Student: The target is an SMP-30/gluconolactonase/LRE family protein from Chloroflexota.

Target sequence: MEVAPLHTRVEKQIQTAAGEIVLESHGGFPKDESNLYLLGADGKVIWKAEKPDPRTLYSRIKLNDDYTLSTYTINGHLCELDLKTGKIISSSSLS

Starting minibinder: GEGEEEEEEEMEEAINDLLLLIFKIIKRLRALKKKFKNDPELYKFFEENKETLVSLAKKLLTNSDDYEGIDETTFKNLQKLDKKLKKIEKQ

Here is the predicted structure of the unmutated complex.
């Protein structure tokens, strides 16, 4: 699926049964928004990922075999996200 | 090409796996620091390893191309460290 980015560039995209997971590059992305989101088949945003800290952005993602989404923020959070809602199931921090 | 894209994807997954292991070890190091707070040598050892791993994880998380000191043995060496820490935690 071709994705028109919201602000920066598409860093990674993962097709799933729930839709297309999109991670945009965090460089230059507005920190009051989320650079990780799910698109439906119609190209509309289904959810924007909850963030563990409003002043950070996501830098990496991994879709696990159990279809949870492991995500990492620039400021050192590891978050497990619910693929259906984009909400944080659990998180941990480097500090 | 196709081969370069697959190698980049394998590298990305390897980095993600390394990060998961690093976060796991850091969590264990925090628990060990609490458990052995009255043992200055062990406490210092755990703190120094934690600081090293935090620094490594931050380099990986800032999307830096600075992968200095990371090679194929890094993951295995961290697995060995975690096994040693598990043994100490059970003491």
């Amino acid at each position: 699926m071709e994705v028109a980015p919201l602000h920066t560039r598409v860093e990674k995209q993962i097709q799933t049964a729930a839709g297309e997971i999109v991670l945009e590059s965090h460089g230059g992305f507005p920190k009051d928004e989320s650079n990780l989101y799910l698109l439906g088949a119609d190209g509309k945003v289904i959810w924007k990922a909850e963030k563990p800290d409003p002043r950070t952005l996501y830098s990496r993602i991994k879709l696990n075999d159990d279809y949870t989404l492991s995500t990492y923020t620039i400021n050192g959070h590891l978050c497990e996200l619910d693929l259906k809602t984009g909400k944080i199931i659990s998180s941990s921090s480097l500090s | 090409g196709e081969g370069e894209e697959e190698e980049e994807e394998e590298m990305e997954e390897a980095i993600n796996d390394l990060l998961l292991l690093i976060f796991k070890i850091i969590k264990r190091l925090r628990a060990l620091k609490k458990k052995f707070k009255n043992d200055p040598e062990l406490y210092k050892f755990f703190e120094e390893n934690k600081e090293t791993l935090v620094s490594l994880a931050k380099k990986l998380l800032t999307n830096s191309d600075d992968y200095e000191g990371i090679d194929e043995t890094t993951f295995k060496n961290l697995q060995k460290l975690d096994k040693k820490l598990k043994k100490i935690e059970k003491q």

All structures and binding outcomes here are computed predictions, not measurements.

Does the binder replacement I15→V raise, lower or preserve binding?

Tutor: It is predicted to preserve it. On the binder's first helix, isoleucine rests against the target's R60, and valine does too, so the extra carbon seems dispensable. The starting sequence remains the working design.

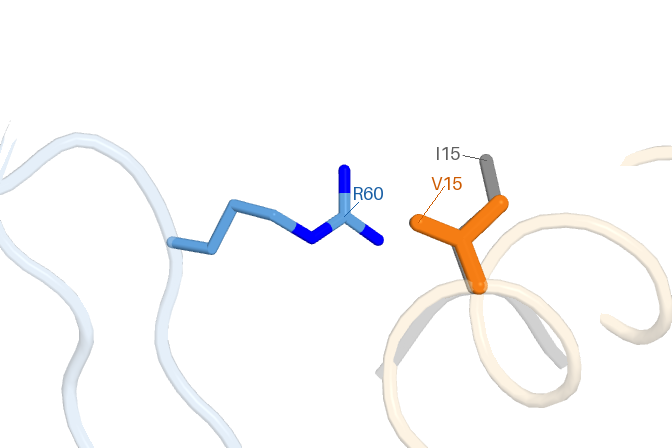
I15→V beside the target's R60, with the old side chain gray, the new one orange and target residues blue. In every panel, a dashed line is a polar contact in that particular model; the text goes by what most predictions agree on, which may be fewer bonds.

Student: How do R30→K and K58→M together affect affinity?

Tutor: Predicted affinity increases. In the first helix, R30 hydrogen-bonds to the target's backbone at S93, L94 and S95; lysine keeps the S93 and S95 bonds and leans on S95. In the second helix, K58 only grazes the target's L94, whereas methionine nestles against both N75 and L94. The binder's I26 also reaches L94, though its N16 loses a bond to the target's backbone. Better burial of L94 may explain the gain, but neither replacement can be credited alone. Both enter the working design.

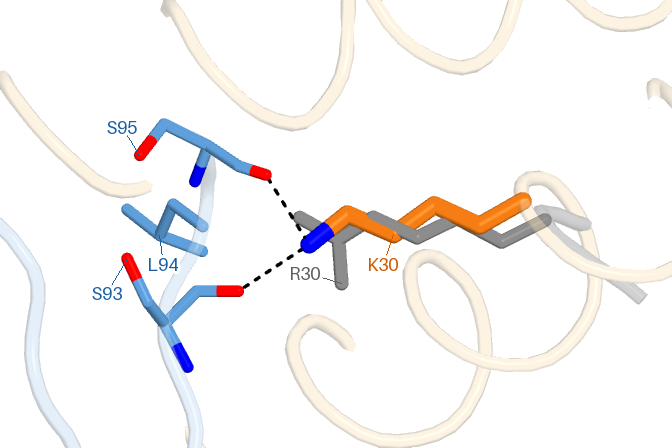
R30→K with the target's S93, L94 and S95.

Student: Would swapping the working design for the mutant with M58→L and L61→A improve our hit?

Tutor: No, the prediction is a large setback. Leucine at 58 still meets the target's L94 but loses N75. Alanine at 61, also in the second helix, keeps a backbone hydrogen bond to the target's S59 but no longer covers Y72. The binder's T62 picks up the target's I74, apparently too little compensation. Either shortened side chain could be responsible.

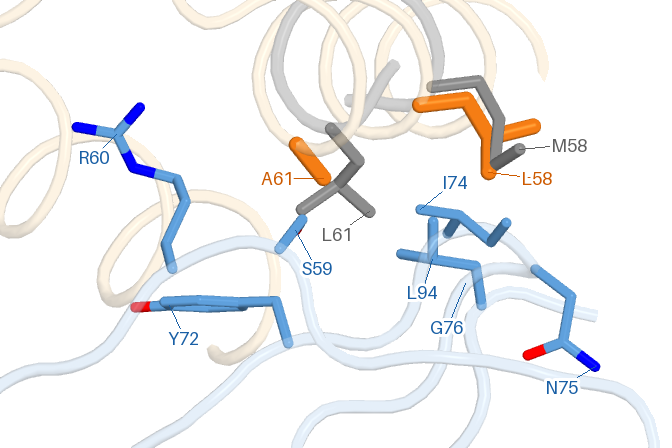
M58→L and L61→A near the target's S59, Y72, N75 and L94.

Student: What's the binding verdict on F23→V?

Tutor: Unfavorable, with weaker binding predicted. From the first helix, the phenylalanine ring spans the target's Y72, G76, H77, L78, S93 and L94. Valine reaches only L94, and the binder's A57 and M58 lose their hold on that leucine. A small side chain probably leaves this broad patch underfilled.

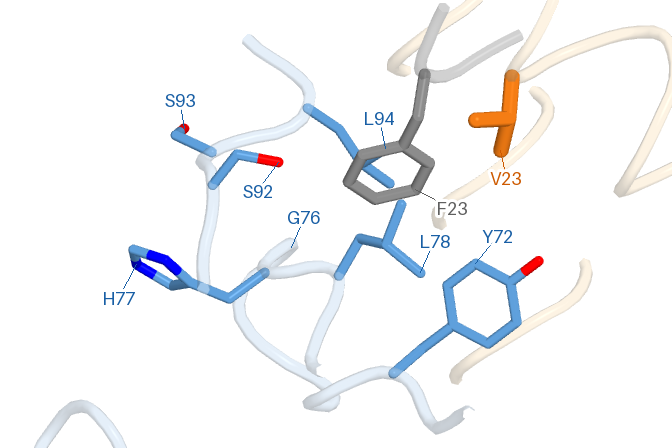
F23→V amid the target's Y72, G76, H77, L78 and L94.

Student: Do E13→P and L19→Y together raise, lower or preserve binding?

Tutor: They lower predicted binding sharply, leaving no reliable placement for the binder. Beforehand, E13 just brushes the target's K62, and L19 lies against Y72. Proline could disrupt the first helix, and tyrosine could crowd the space leucine fills, but this mutant cannot separate the two.

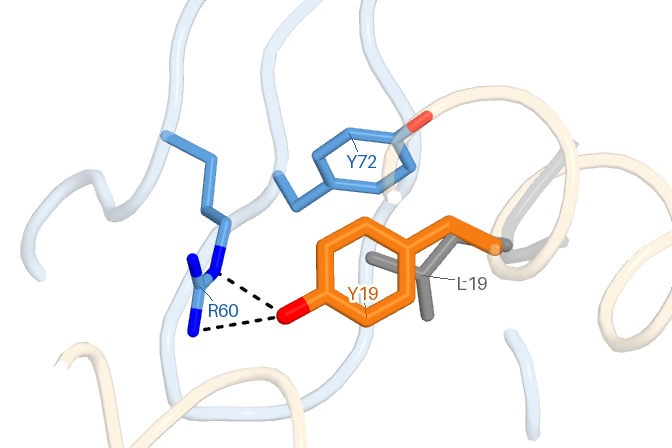
L19→Y with the target's R60 and Y72.

Student: What effect does L20→K have on affinity?

Tutor: Modelled affinity increases. Leucine, in the first helix, contacts the target's L78. Lysine keeps that contact while adding a hydrogen bond to S70 and a salt bridge to E80. The gain could come from those bonds or from removing a branched, greasy side chain from partly polar surroundings. K20 joins the working design.

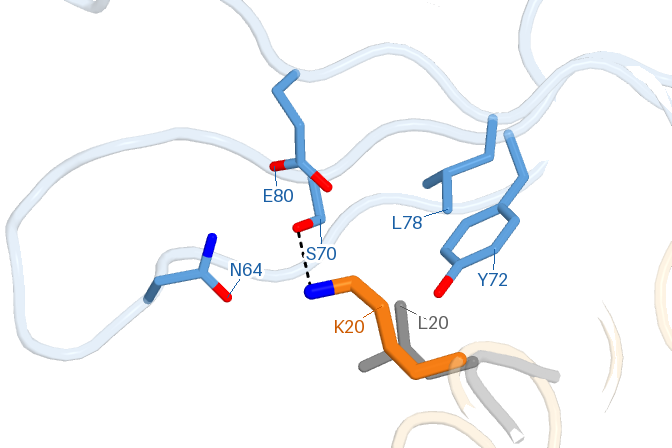
L20→K among the target's S70, L78 and E80.

Student: Would adopting K50→R improve our hit?

Tutor: No, it's a lateral change in the predictions. Lysine, in the second helix, skims the target's L94, and arginine skims L94 and S95. Neither engages firmly, and we keep K50.

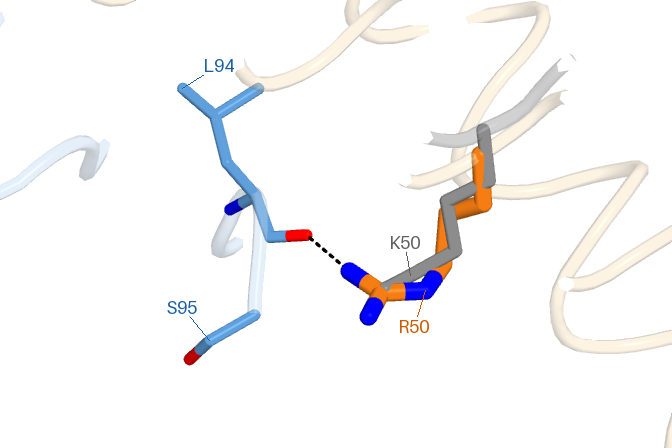
K50→R near the target's L94 and S95.

Student: What's the verdict on K20→A?

Tutor: Indifferent, with no real change in predicted binding. Alanine gives up the target's S70, L78 and E80, and only grazes Y72. Lysine's bonds therefore seem to contribute little overall, and its earlier advantage may owe more to the removal of leucine. The working design keeps K20.

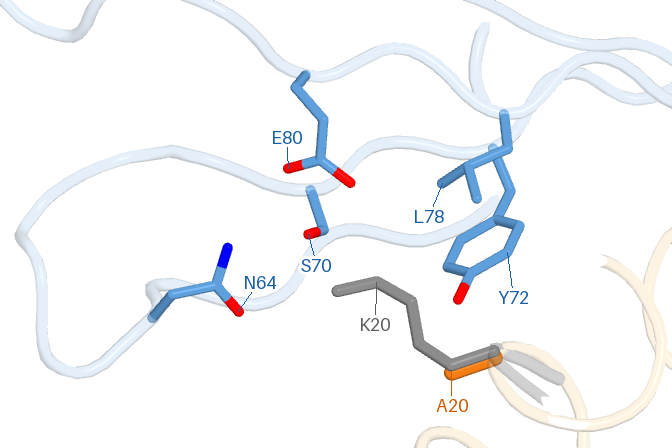
K20→A with the target's S70, Y72, L78 and E80.

Student: Is binding raised, lowered or preserved by I15→S with K30→D?

Tutor: It is predicted to be lowered, and the binder sits differently. Serine loses isoleucine's contact with the target's R60 and finds no lasting substitute. Aspartate trades lysine's bonds to the target's S93 and S95 backbone for one to S92. A short, negative side chain cannot donate hydrogen bonds to backbone oxygens as lysine can, although the loss at 15 may matter too.

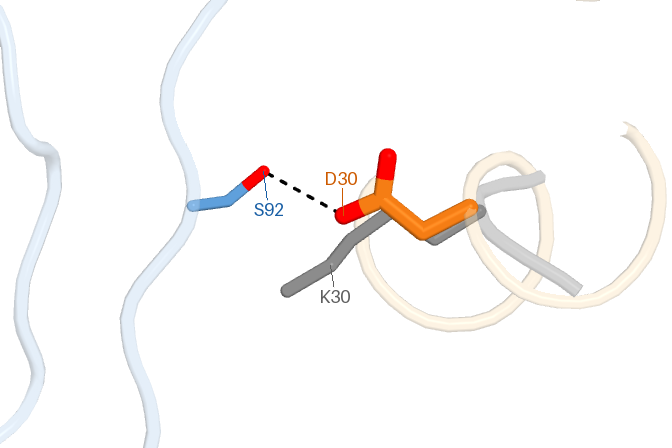
K30→D beside the target's S92, with the old binder laid onto the new pose.

Student: How does M58→H affect affinity?

Tutor: Computed affinity decreases greatly. Methionine touches the target's N75 and L94, while histidine retains only L94. Leucine at this position also lost N75, which suggests that methionine's long, flexible chain fits where a ring or a branch does not.

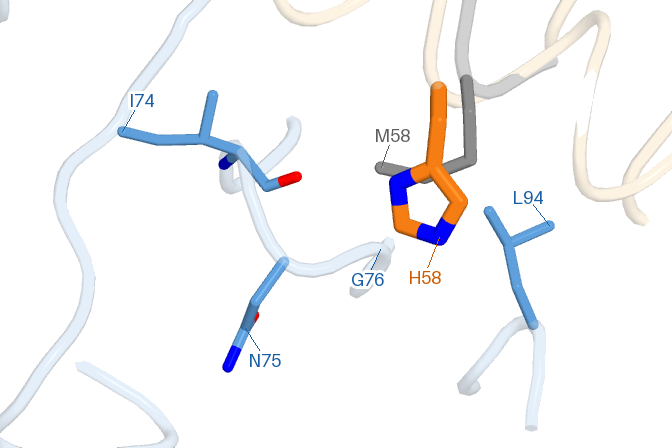
M58→H near the target's N75 and L94.

Student: Would switching to the mutant with L19→A and I26→L be an improvement?

Tutor: No, it is a severe predicted setback, with no dependable bound arrangement. In the working design, these first-helix residues cover the target's Y72 and L94, respectively. Alanine removes much of the nonpolar surface at 19, and leucine moves the branch at 26. Either might spoil the fit.

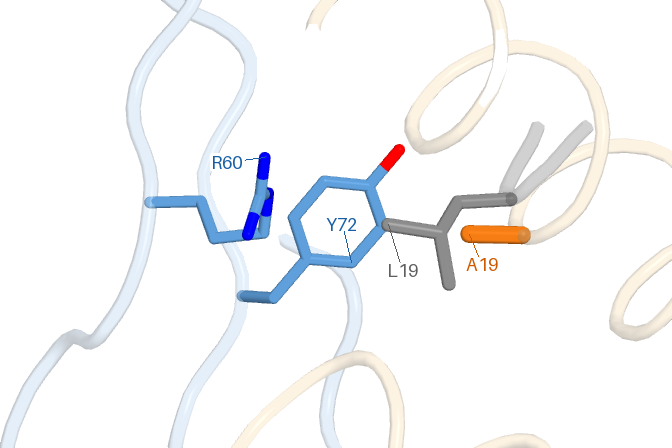
L19→A with the target's R60 and Y72.

Student: And the binding verdict on F23→W?

Tutor: Unfavorable, with much weaker binding expected. Tryptophan keeps phenylalanine's contacts with the target's Y72, G76, H77, L78 and L94, and adds hydrogen bonds to S92. Elsewhere the binder gains two backbone bonds, while its N16 loses a bond to the target's R60. These contacts don't explain so large a drop; the bigger ring may fit with strain.

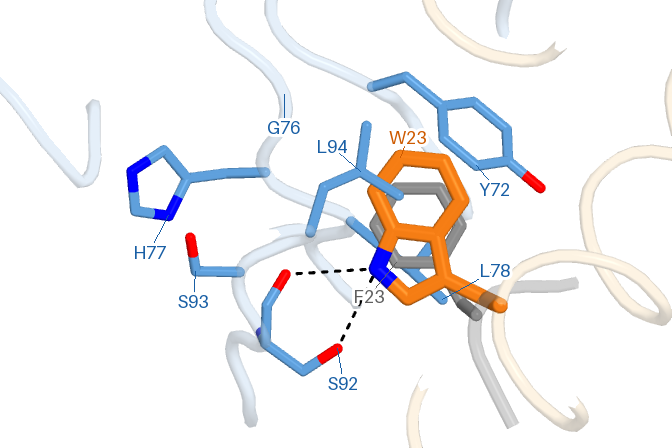
F23→W among the target's Y72, L78, S92 and L94.

Student: Does F23→E raise, lower or preserve binding?

Tutor: It lowers it drastically in the prediction, and no convincing complex forms. A charge replaces the ring that covers the target's Y72, L78 and L94, and would probably be costly to bury there. Alongside valine and tryptophan, this suggests a need for both nonpolar character and phenylalanine's size.

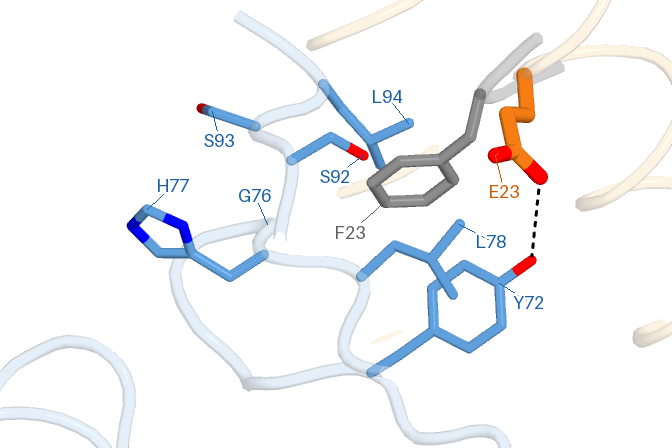
F23→E facing the target's Y72, L78 and L94.

Student: What does E13→Q do to affinity?

Tutor: It has no discernible effect on predicted affinity. Glutamate has only marginal contact with the target's K62, while glutamine hydrogen-bonds to it. An exposed bond like this may do little better than bonding to water. E13 stays.

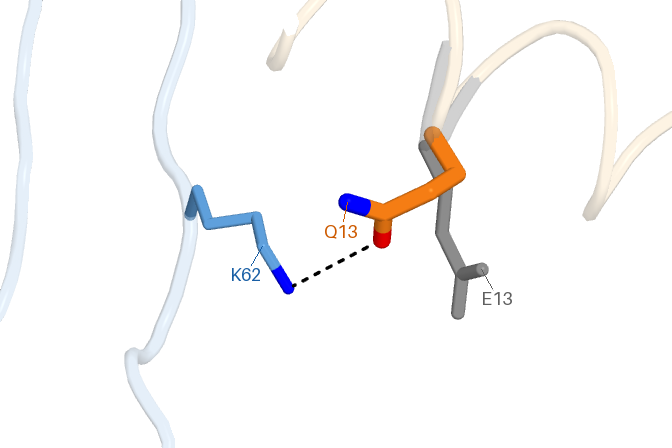
E13→Q beside the target's K62.

Student: Would taking L61→I improve our hit?

Tutor: Yes, it is a predicted improvement. Both residues bond through their backbone to the target's S59 and rest on Y72, so the visible changes lie elsewhere. The binder's N16 trades a hydrogen bond with the target's R60 for one with Y72. Its K20 leaves the target's L78 and bonds to N64, and its F23 reaches S92. Isoleucine's shape may let the helices settle more comfortably. It is carried into the working design.

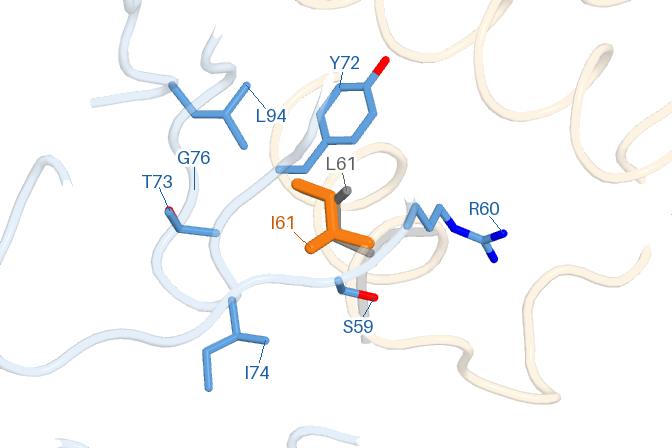
L61→I near the target's S59 and Y72.

Student: What's the verdict on E68→V?

Tutor: Indifferent, with predicted binding essentially unchanged. This binder loop position makes no sustained contact with the target as either glutamate or valine, so E68 stays.

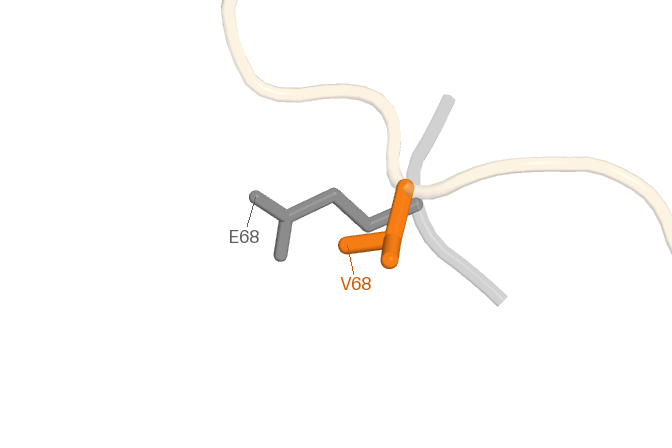
E68→V, with no target residue close enough to be drawn.

Student: Do N16→L and N63→T raise, lower or preserve binding?

Tutor: They are predicted to preserve it. Asparagine 16, in the first helix, touches the target's K62 and hydrogen-bonds to Y72; leucine instead lies along the target's R60, I61 and K62. In the binder's loop, N63 grazes the target's R60, while threonine makes a backbone bond to it. Gains and losses appear to balance, and neither replacement is kept.

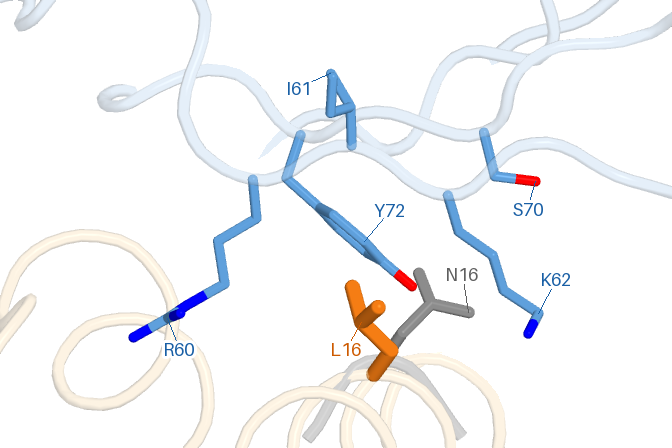
N16→L with the target's R60, I61, K62 and Y72.

Student: How does N16→L alone affect affinity?

Tutor: The prediction shows no appreciable effect. Leucine gives up the bonds to the target's Y72 and rests on R60 and K62, whose long carbon chains may offer an equivalent nonpolar contact. This also suggests that N63→T added little. We keep N16.

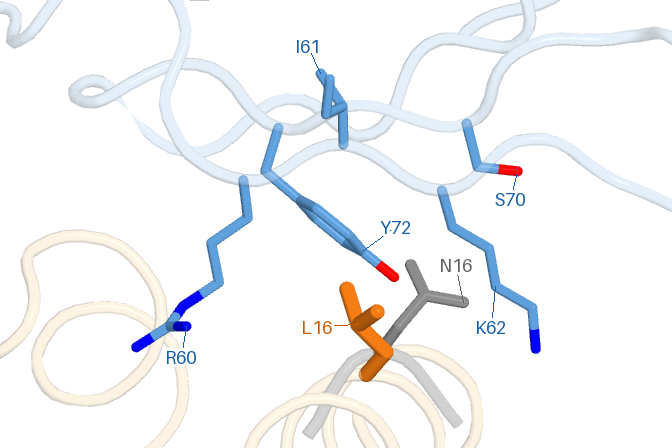
N16→L alone, beside the target's R60, K62 and Y72.

Student: Would moving to the mutant with N16→L and S64→P improve our hit?

Tutor: No, it is a major setback in predicted binding. Leucine exchanges asparagine's hydrogen bonds for nonpolar contact along the target's I61, K62 and Y72. The binder's loop residue S64 has no steady partner, whereas proline presses on the target's R60. Despite some new contacts, the binder's F23 loses Y72, its I26 loses L94, and its L60 loses a backbone bond to R60. Since N16→L alone is neutral, proline is the likely cause, perhaps by stiffening the loop and displacing the helices.

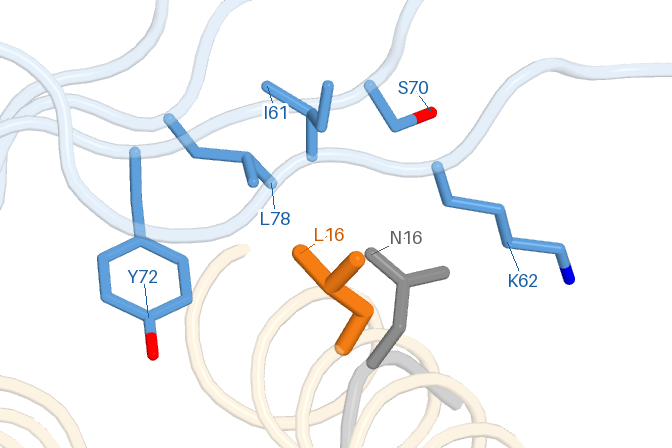
N16→L in the mutant also carrying S64→P, near the target's I61, K62 and Y72.

Student: Which design is best overall?

Tutor: The working design with L20→K, R30→K, K58→M and L61→I. Its predicted binding is far better than the start's, and its interface is modelled with confidence.

Final sequence: GEGEEEEEEEMEEAINDLLKLIFKIIKRLKALKKKFKNDPELYKFFEENKETLVSLAMKLITNSDDYEGIDETTFKNLQKLDKKLKKIEKQ

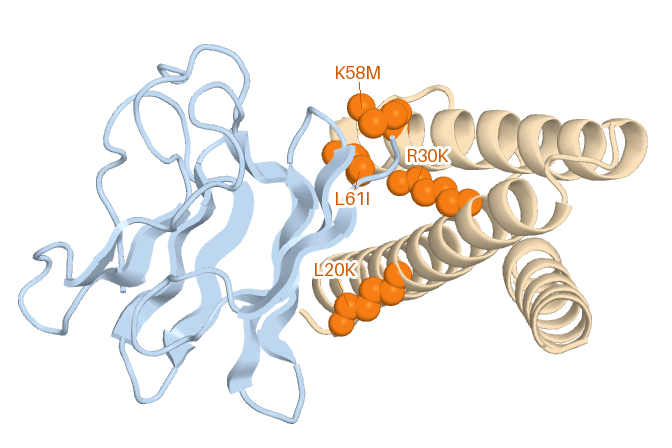
The final complex, with the target pale blue, the binder pale orange and side chains that differ from the start as orange spheres.

Student: What does this target want from a binder?

Tutor: The predictions favor close nonpolar packing around the target's Y72, L78 and L94. On the binder, that means phenylalanine at 23, flexible methionine at 58 and isoleucine at 61. L19 and I26 look worth keeping, though they change only in paired replacements, and V54 and A57 help surround the target's L94.

Around this core, the predictions favor lysine at binder position 30 to bond with the target's backbone, isoleucine or valine at 15 against the target's R60, and lysine or alanine over leucine at 20. Position 16 accepts asparagine or leucine, while 13, 50 and 68 tolerate the replacements tried.

They argue against a smaller, larger or charged residue at 23, histidine at 58, and probably proline at 64. Extra hydrogen bonds alone are a poor guide here; the fit of the nonpolar core appears to matter more.